A tryptophan sat among the strands and loops of today's binding site, on a bacterial restriction endonuclease, and the binder facing it was a 116-residue nanobody. Every structure and effect I'll describe came from a computed prediction, not a measurement.

Here was the target: MLRIDTVLTNQELMDVFKCGNAGGMRRSKKTNSLVLIFDHTKHLYDDVWKGDTLHYTGMGAEGEQQLDFQQNKTLVESRTNGVKVHLFEVFEPKKYSYIGEVYLADEPYQEKQKDKNGLLRNVWIFPLKRK

And here was the starting nanobody: QVQLQESGGGLVQAGGSLRLSCAASGNISSISLMGWYRQAPGKEREFVAGILSGFTFYADSVKGRFTISRDNAKNTVYLQMNSLKPEDTAVYYCAAFDSTEFRRYWGQGTQVTVSS

Modelled complex:
Amino acid sequence: MLRIDTVLTNQELMDVFKCGNAGGMRRSKKTNSLVLIFDHTKHLYDDVWKGDTLHYTGMGAEGEQQLDFQQNKTLVESRTNGVKVHLFEVFEPKKYSYIGEVYLADEPYQEKQKDKNGLLRNVWIFPLKRK
Amino acid sequence: QVQLQESGGGLVQAGGSLRLSCAASGNISSISLMGWYRQAPGKEREFVAGILSGFTFYADSVKGRFTISRDNAKNTVYLQMNSLKPEDTAVYYCAAFDSTEFRRYWGQGTQVTVSS
Repeated sequence: MLRIDTVLTNQELMDVFKCGNAGGMRRSKKTNSLVLIFDHTKHLYDDVWKGDTLHYTGMGAEGEQQLDFQQNKTLVESRTNGVKVHLFEVFEPKKYSYIGEVYLADEPYQEKQKDKNGLLRNVWIFPLKRK
Repeated sequence: QVQLQESGGGLVQAGGSLRLSCAASGNISSISLMGWYRQAPGKEREFVAGILSGFTFYADSVKGRFTISRDNAKNTVYLQMNSLKPEDTAVYYCAAFDSTEFRRYWGQGTQVTVSS
């Protein structure tokens, strides 16, 4: 079991979870897990802590995000399908701080955010709490 | 409840140094990550430096000039700011994360002004 507050390199994270090397939502079927990255060094997504809840923006860098797309769907279904969700924060490039296992604590909702081209679109927001 | 109290801000000439302190009090037994953010007028609050279980993190803009440290006995984090530039002028906020409550706490802020 990975200890809370452990700081990993990207390669170490990949070795622990058997997931891909990029992206903010990384699925691993081998470990039956989903790794979420909240990267403070980027200004593209408006992920935000509100009290004890992280409001995490779903995947889809351009145009309207879809709730049933790839890892957005995985996160929705994680309430009932046994997929474990793990949260990391990045404050400095290449340093991934393990925050803990999280769960979808409330219904996802939509809000307007700019996409990678600066165009306003609906994104899905996932309210997450620590298990 | 966790309270964070910043101190050490002030006015300094470019090239000078300041040392900020942030003391945590209250139910602090599970405070793990502590650090500093800053906000200049008309700009968004940005991460400056953090410390977690001996690991340190720095924004690119301050790396090599600022040093964060923590005195666990006093539950206090320090930010040594050297080679200060006018662009470092901002209100500096202490932040702490309680890993048990899964909650982030903020201080009231301390003003740092770097004159040219």

I'll number each chain sequentially, without an antibody scheme. At the start, the binder's CDR3 surrounded that tryptophan, W49, with F97, F102 and R104. Its CDR2 lay against the target's D5, V7, F91, E92 and K95.

The first design, R104→Y, left the nanobody a far stronger predicted binder. The arginine had rested on the target's W49 and formed a salt bridge with E89. Tyrosine kept both partners, now reaching E89 through a hydrogen bond, although the binder's T100 lost a backbone hydrogen bond to the target's R130. An aromatic ring plausibly suited the tryptophan better, while its hydroxyl still served the glutamate. This became our working design, the best so far and the base for further mutations.

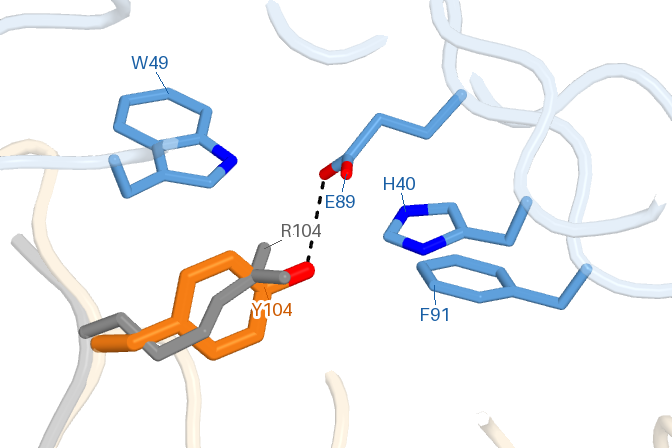
R104→Y, with the old side chain in gray, the new one in orange, and the target's H40, W49, E89 and F91 in blue. Dashes in these pictures mark polar contacts in a single prediction; only those that persist from model to model count as bonds in the text.

When D98→V was introduced in CDR3, we saw tighter predicted binding. Neither residue made steady contact with the target, so the contacts did not explain the gain. The valine was carried forward.

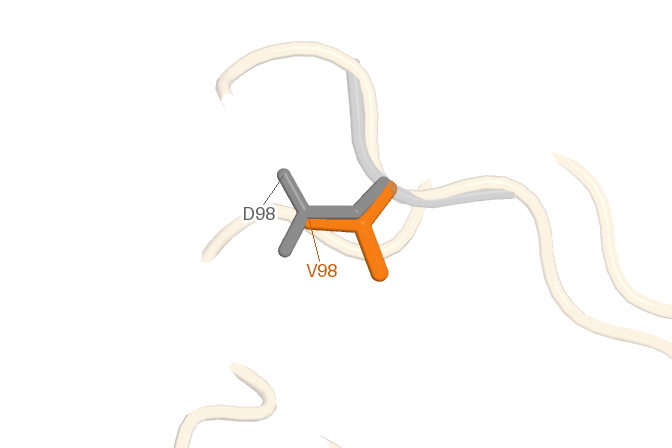
D98→V, with no target residue near enough to be drawn.

Next came S99→E, one position along, and computed affinity fell far below that of the working design. Serine had made a backbone hydrogen bond with the target's R130, but the glutamate variant could not be placed reliably. A negative charge near an arginine might have looked attractive, but perhaps the target's nearby D5 repelled it. Serine stayed.

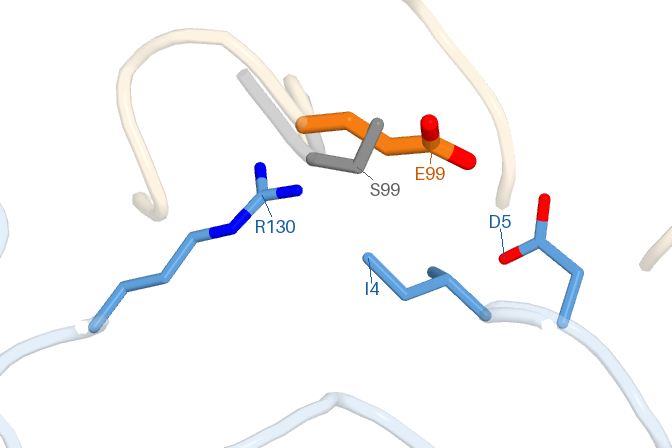
S99→E beside the target's I4, D5 and R130.

The complex bearing S53→Y, in CDR2, was predicted to be far looser than with the working design. The small serine had only grazed the target's D5, and with tyrosine no dependable binding arrangement emerged. There may have been too little room for a ring, and the mutation was dropped.

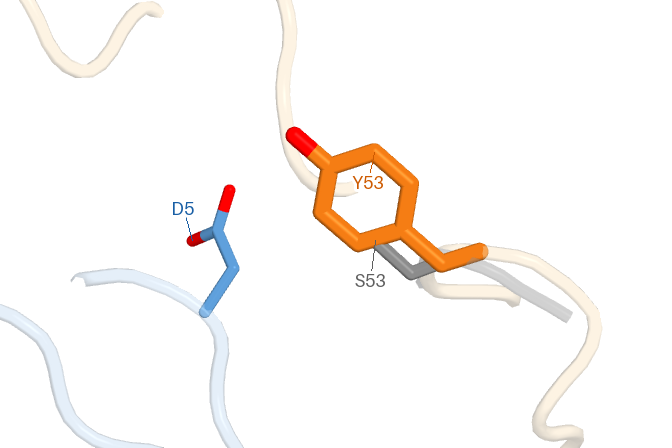
S53→Y near the target's D5, with the variant laid onto the earlier design's pose.

Here's what L33→F in CDR1 did together with T100→A and Y104→R in CDR3: it sharply lowered predicted affinity. Position 33 still leaned on the target's F91, alanine gained a backbone hydrogen bond to R130, and arginine sat against W49 with its salt bridge to E89 restored. Meanwhile, the binder's F102 lost touch with the target's L87. Undoing the earlier tyrosine gain was a natural suspect, but this design alone could not apportion blame, and none of it was kept.

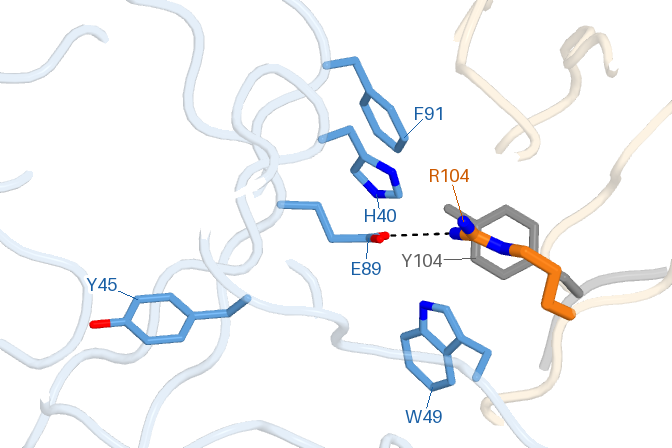
Y104→R among the target's H40, Y45, W49, E89 and F91.

The L52→H variant, in CDR2, was modelled as a far worse binder than the working design. Leucine had lain against the target's D5, whereas histidine left the nanobody's position uncertain. I'd infer that leucine's shape mattered more than offering the aspartate a polar partner, and leucine remained.

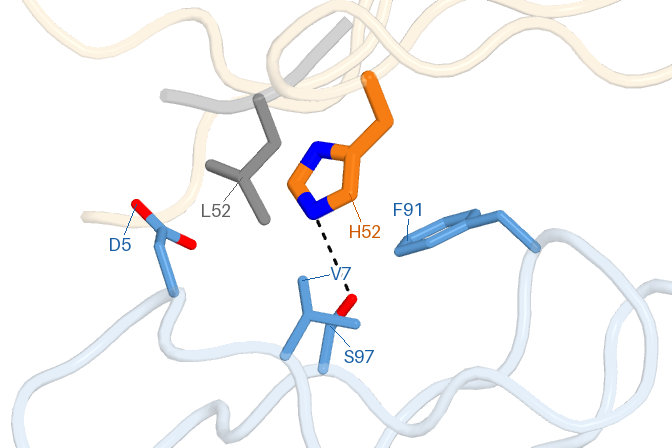
L52→H with the target's D5, V7, F91 and S97.

Combining T56→Y in CDR2 with F102→Q and R103→N in CDR3 left a much weaker predicted binder. T56 had made a backbone hydrogen bond with the target's K95, and R103 had rested against its G51 and D52. F102 had nestled among the target's W49, L87, I99, V102, K129 and R130. Putting polar glutamine into that largely hydrophobic pocket seemed costly, but the mutations came together and gave no trustworthy structure to inspect. All were discarded.

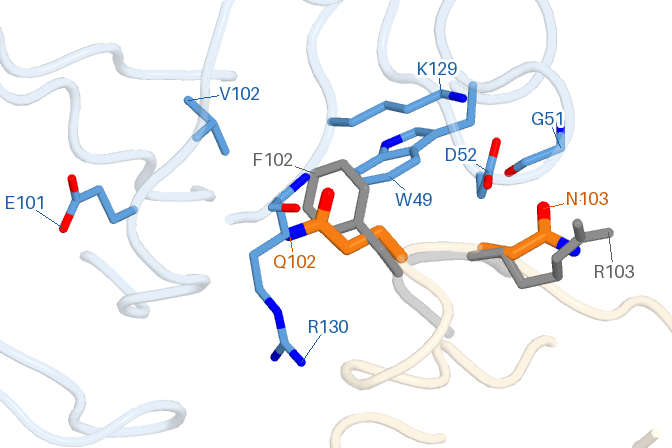
F102→Q and R103→N laid onto the earlier design's pose, near target residues including W49, G51, D52, V102 and R130.

With R103→H introduced on its own, we saw far looser computed binding. Arginine had lain along the target's loop at G51 and D52, and the histidine variant found no convincing placement. Histidine is shorter and mostly neutral, so it may have lacked the reach or the charge for this acidic spot. We stayed with arginine.

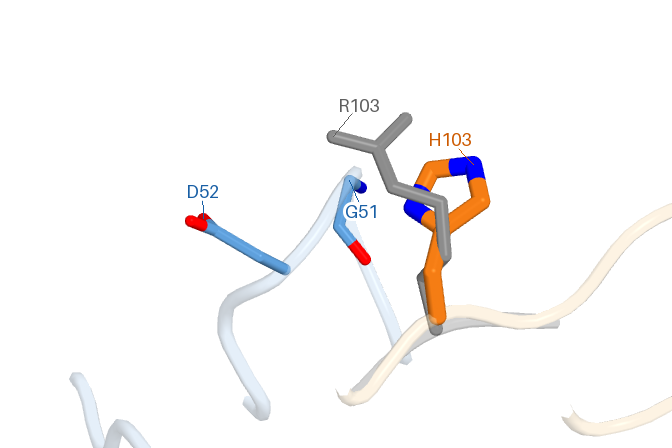
R103→H next to the target's G51 and D52.

Then came F57→L in CDR2, and predicted affinity dropped steeply relative to the working design. Phenylalanine had spanned the target's V7, F91, E92 and K95, while with leucine the binding geometry became unreliable. Hydrophobicity alone was apparently insufficient, and the broad, flat ring probably mattered. It was retained.

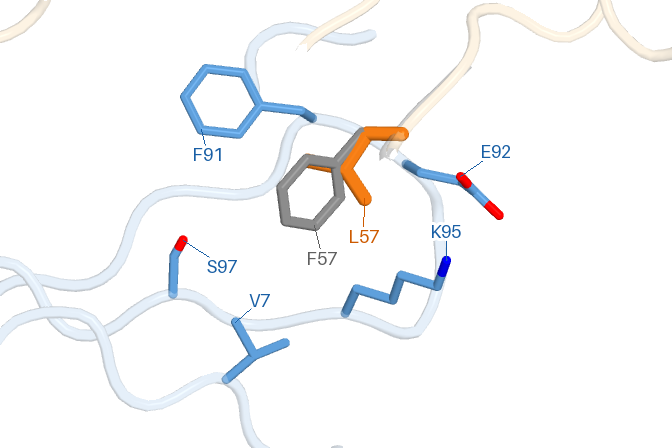
F57→L amid the target's V7, F91, E92, K95 and S97.

The complex carrying just Y104→R was expected to be far looser than with the working design. Arginine again touched the target's W49 and exchanged tyrosine's hydrogen bond to E89 for a salt bridge. The binder's framework E44 also came close to the target's like-charged D46. This reversal isolated position 104 and suggested that a salt bridge need not beat a well-placed aromatic ring. Tyrosine stayed.

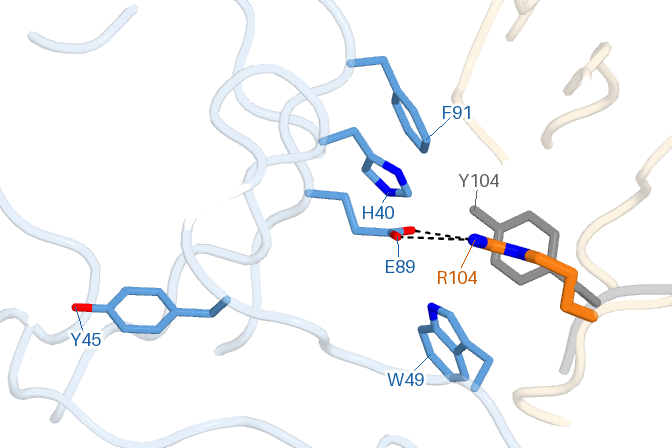
Y104→R alone, with the target's H40, Y45, W49, E89 and F91.

Here's what S30→G and L33→F in CDR1 did alongside Y104→R: they lowered modelled affinity. Position 30 had no lasting target contact before or after, position 33 stayed against the target's F91, and arginine resumed its contacts with W49 and E89. The loss was milder than with Y104→R alone, for reasons the contacts did not reveal. The working design stood.

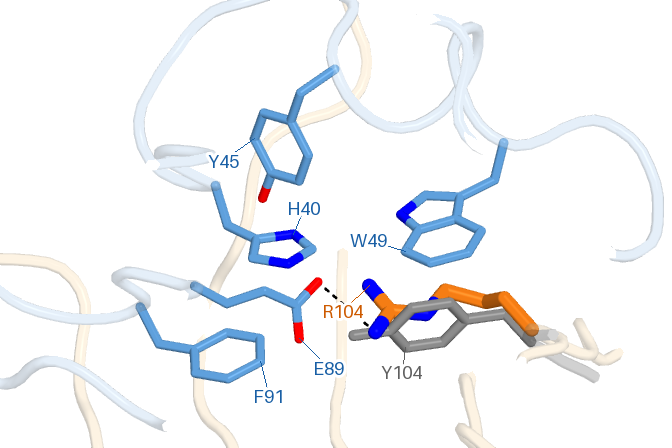
Y104→R in this combination, facing the target's H40, Y45, W49, E89 and F91.

The variant with F55→Y in CDR2 and S99→N and T100→V in CDR3 was a better predicted binder than the working design. Position 55 still rested on the target's V7, and position 100 still only brushed R130. Asparagine kept serine's backbone hydrogen bond with R130, settled against the target's I4 and R130, and added hydrogen bonds to R130 and the backbone of the target's I99. A neutral amide can both donate and accept hydrogen bonds, which may be why it fitted where glutamate had not. No design isolated its contribution, though, and all three mutations went forward.

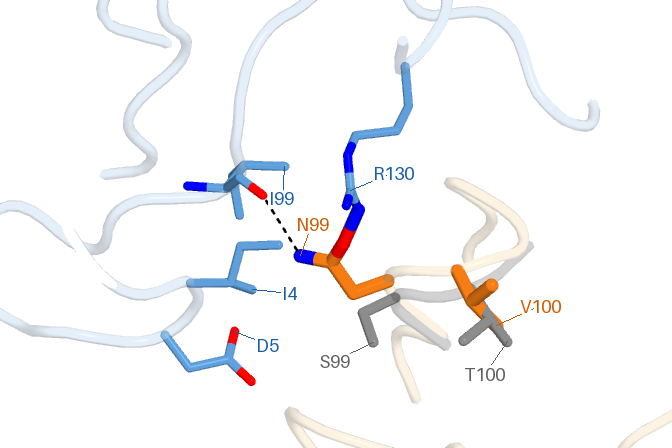
S99→N and T100→V beside the target's I4, D5, I99 and R130.

T56→I, in CDR2, left the nanobody about as good a predicted binder as before. The backbone hydrogen bond with the target's K95 gave way to glancing contact with E92 and K95. Elsewhere, the binder's framework Y37 met the target's H40, while F102 lost a backbone hydrogen bond to the target's W49. Those changes may have offset each other, and threonine was kept.

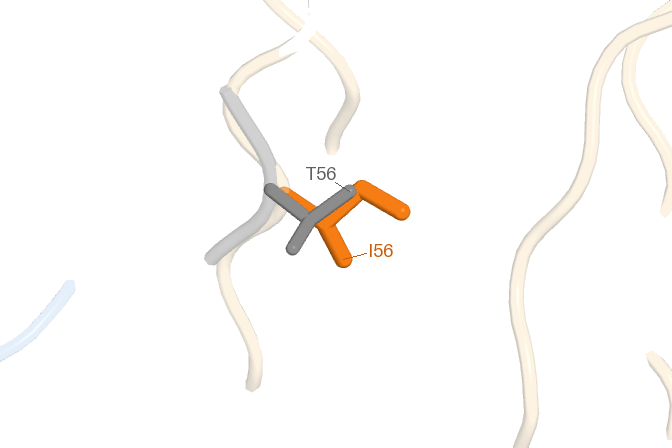
T56→I, with no target residue close enough to appear.

When Y58→H was introduced in CDR2, we saw roughly steady predicted binding. Both residues made a backbone hydrogen bond with the target's E92, which plausibly depended little on the side chain. The binder's E44 approached the target's like-charged D46, and F102 lost its backbone bond to W49, with no clear net cost. The working design kept its tyrosine.

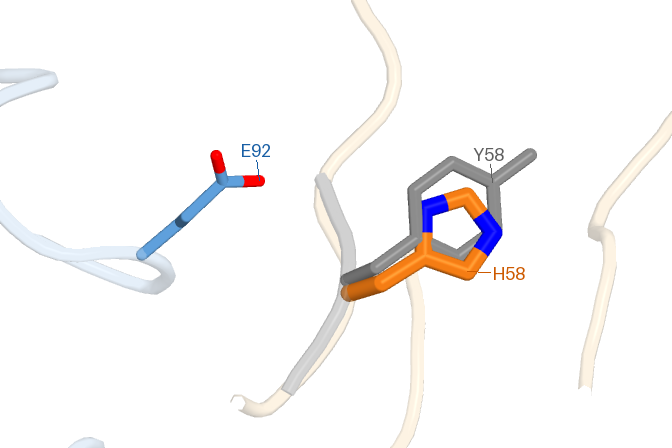
Y58→H beside the target's E92.

Then came S32→N and L33→Q in CDR1 with F97→V in CDR3, and computed affinity decreased greatly relative to the working design. S32 had skimmed the target's D5, L33 had leaned on its F91, and F97 had covered its W49 and I99. The variant could not be positioned with any certainty. Losing hydrophobic surface against the target's aromatic rings was a plausible cause, although no single mutation could be blamed, and none was adopted.

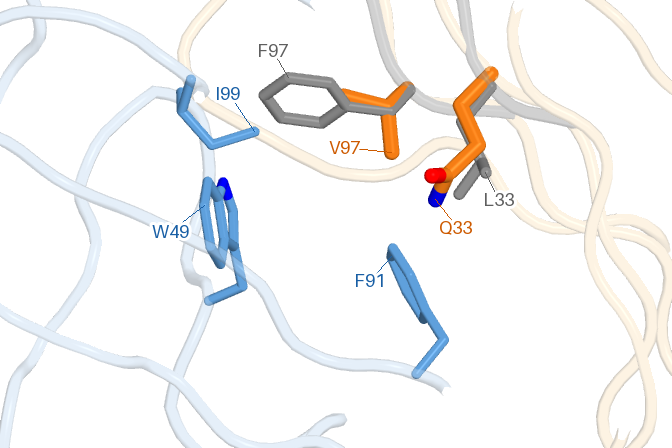
L33→Q and F97→V laid onto the earlier design's pose, with the target's W49, F91 and I99.

So the best design overall carried F55→Y, D98→V, S99→N, T100→V and R104→Y. It was predicted to bind far better than the starting nanobody, with a confidently modelled interface.

Here was its sequence: QVQLQESGGGLVQAGGSLRLSCAASGNISSISLMGWYRQAPGKEREFVAGILSGYTFYADSVKGRFTISRDNAKNTVYLQMNSLKPEDTAVYYCAAFVNVEFRYYWGQGTQVTVSS

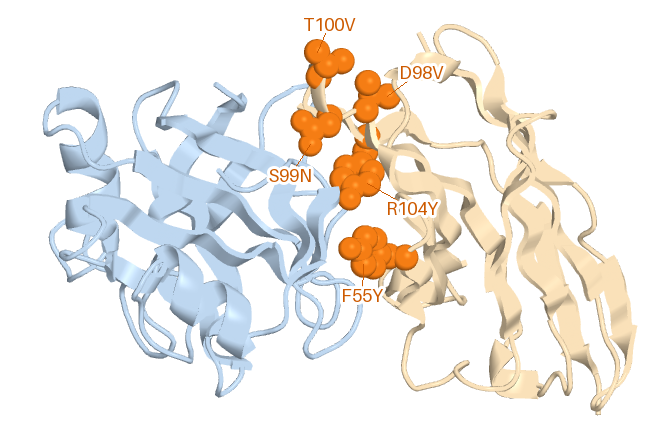
The whole final complex, with the target in pale blue, the binder in pale orange, and side chains that differ from the start as orange spheres.

What, then, did this target want? The predictions favored aromatic binder residues around its W49: F97, F102 in the neighboring hydrophobic pocket, and, most clearly, tyrosine over arginine at 104, hydrogen bonding to the target's E89. On the target's D5, V7 and F91 patch, they favored the binder's L52 and the full ring of F57, with L33 and F47 also resting on F91. Arginine was preferred to histidine at binder position 103, and valine to aspartate at 98. A neutral amide at 99 did well near the target's R130, at least in company with Y55 and V100.

Binder positions 56 and 58 each tolerated the single mutation tried there. The predictions argued against glutamate at 99, tyrosine at 53, histidine at 52 and leucine at 57, and against combinations that made the hydrophobic contacts at 33, 97 and 102 smaller or more polar.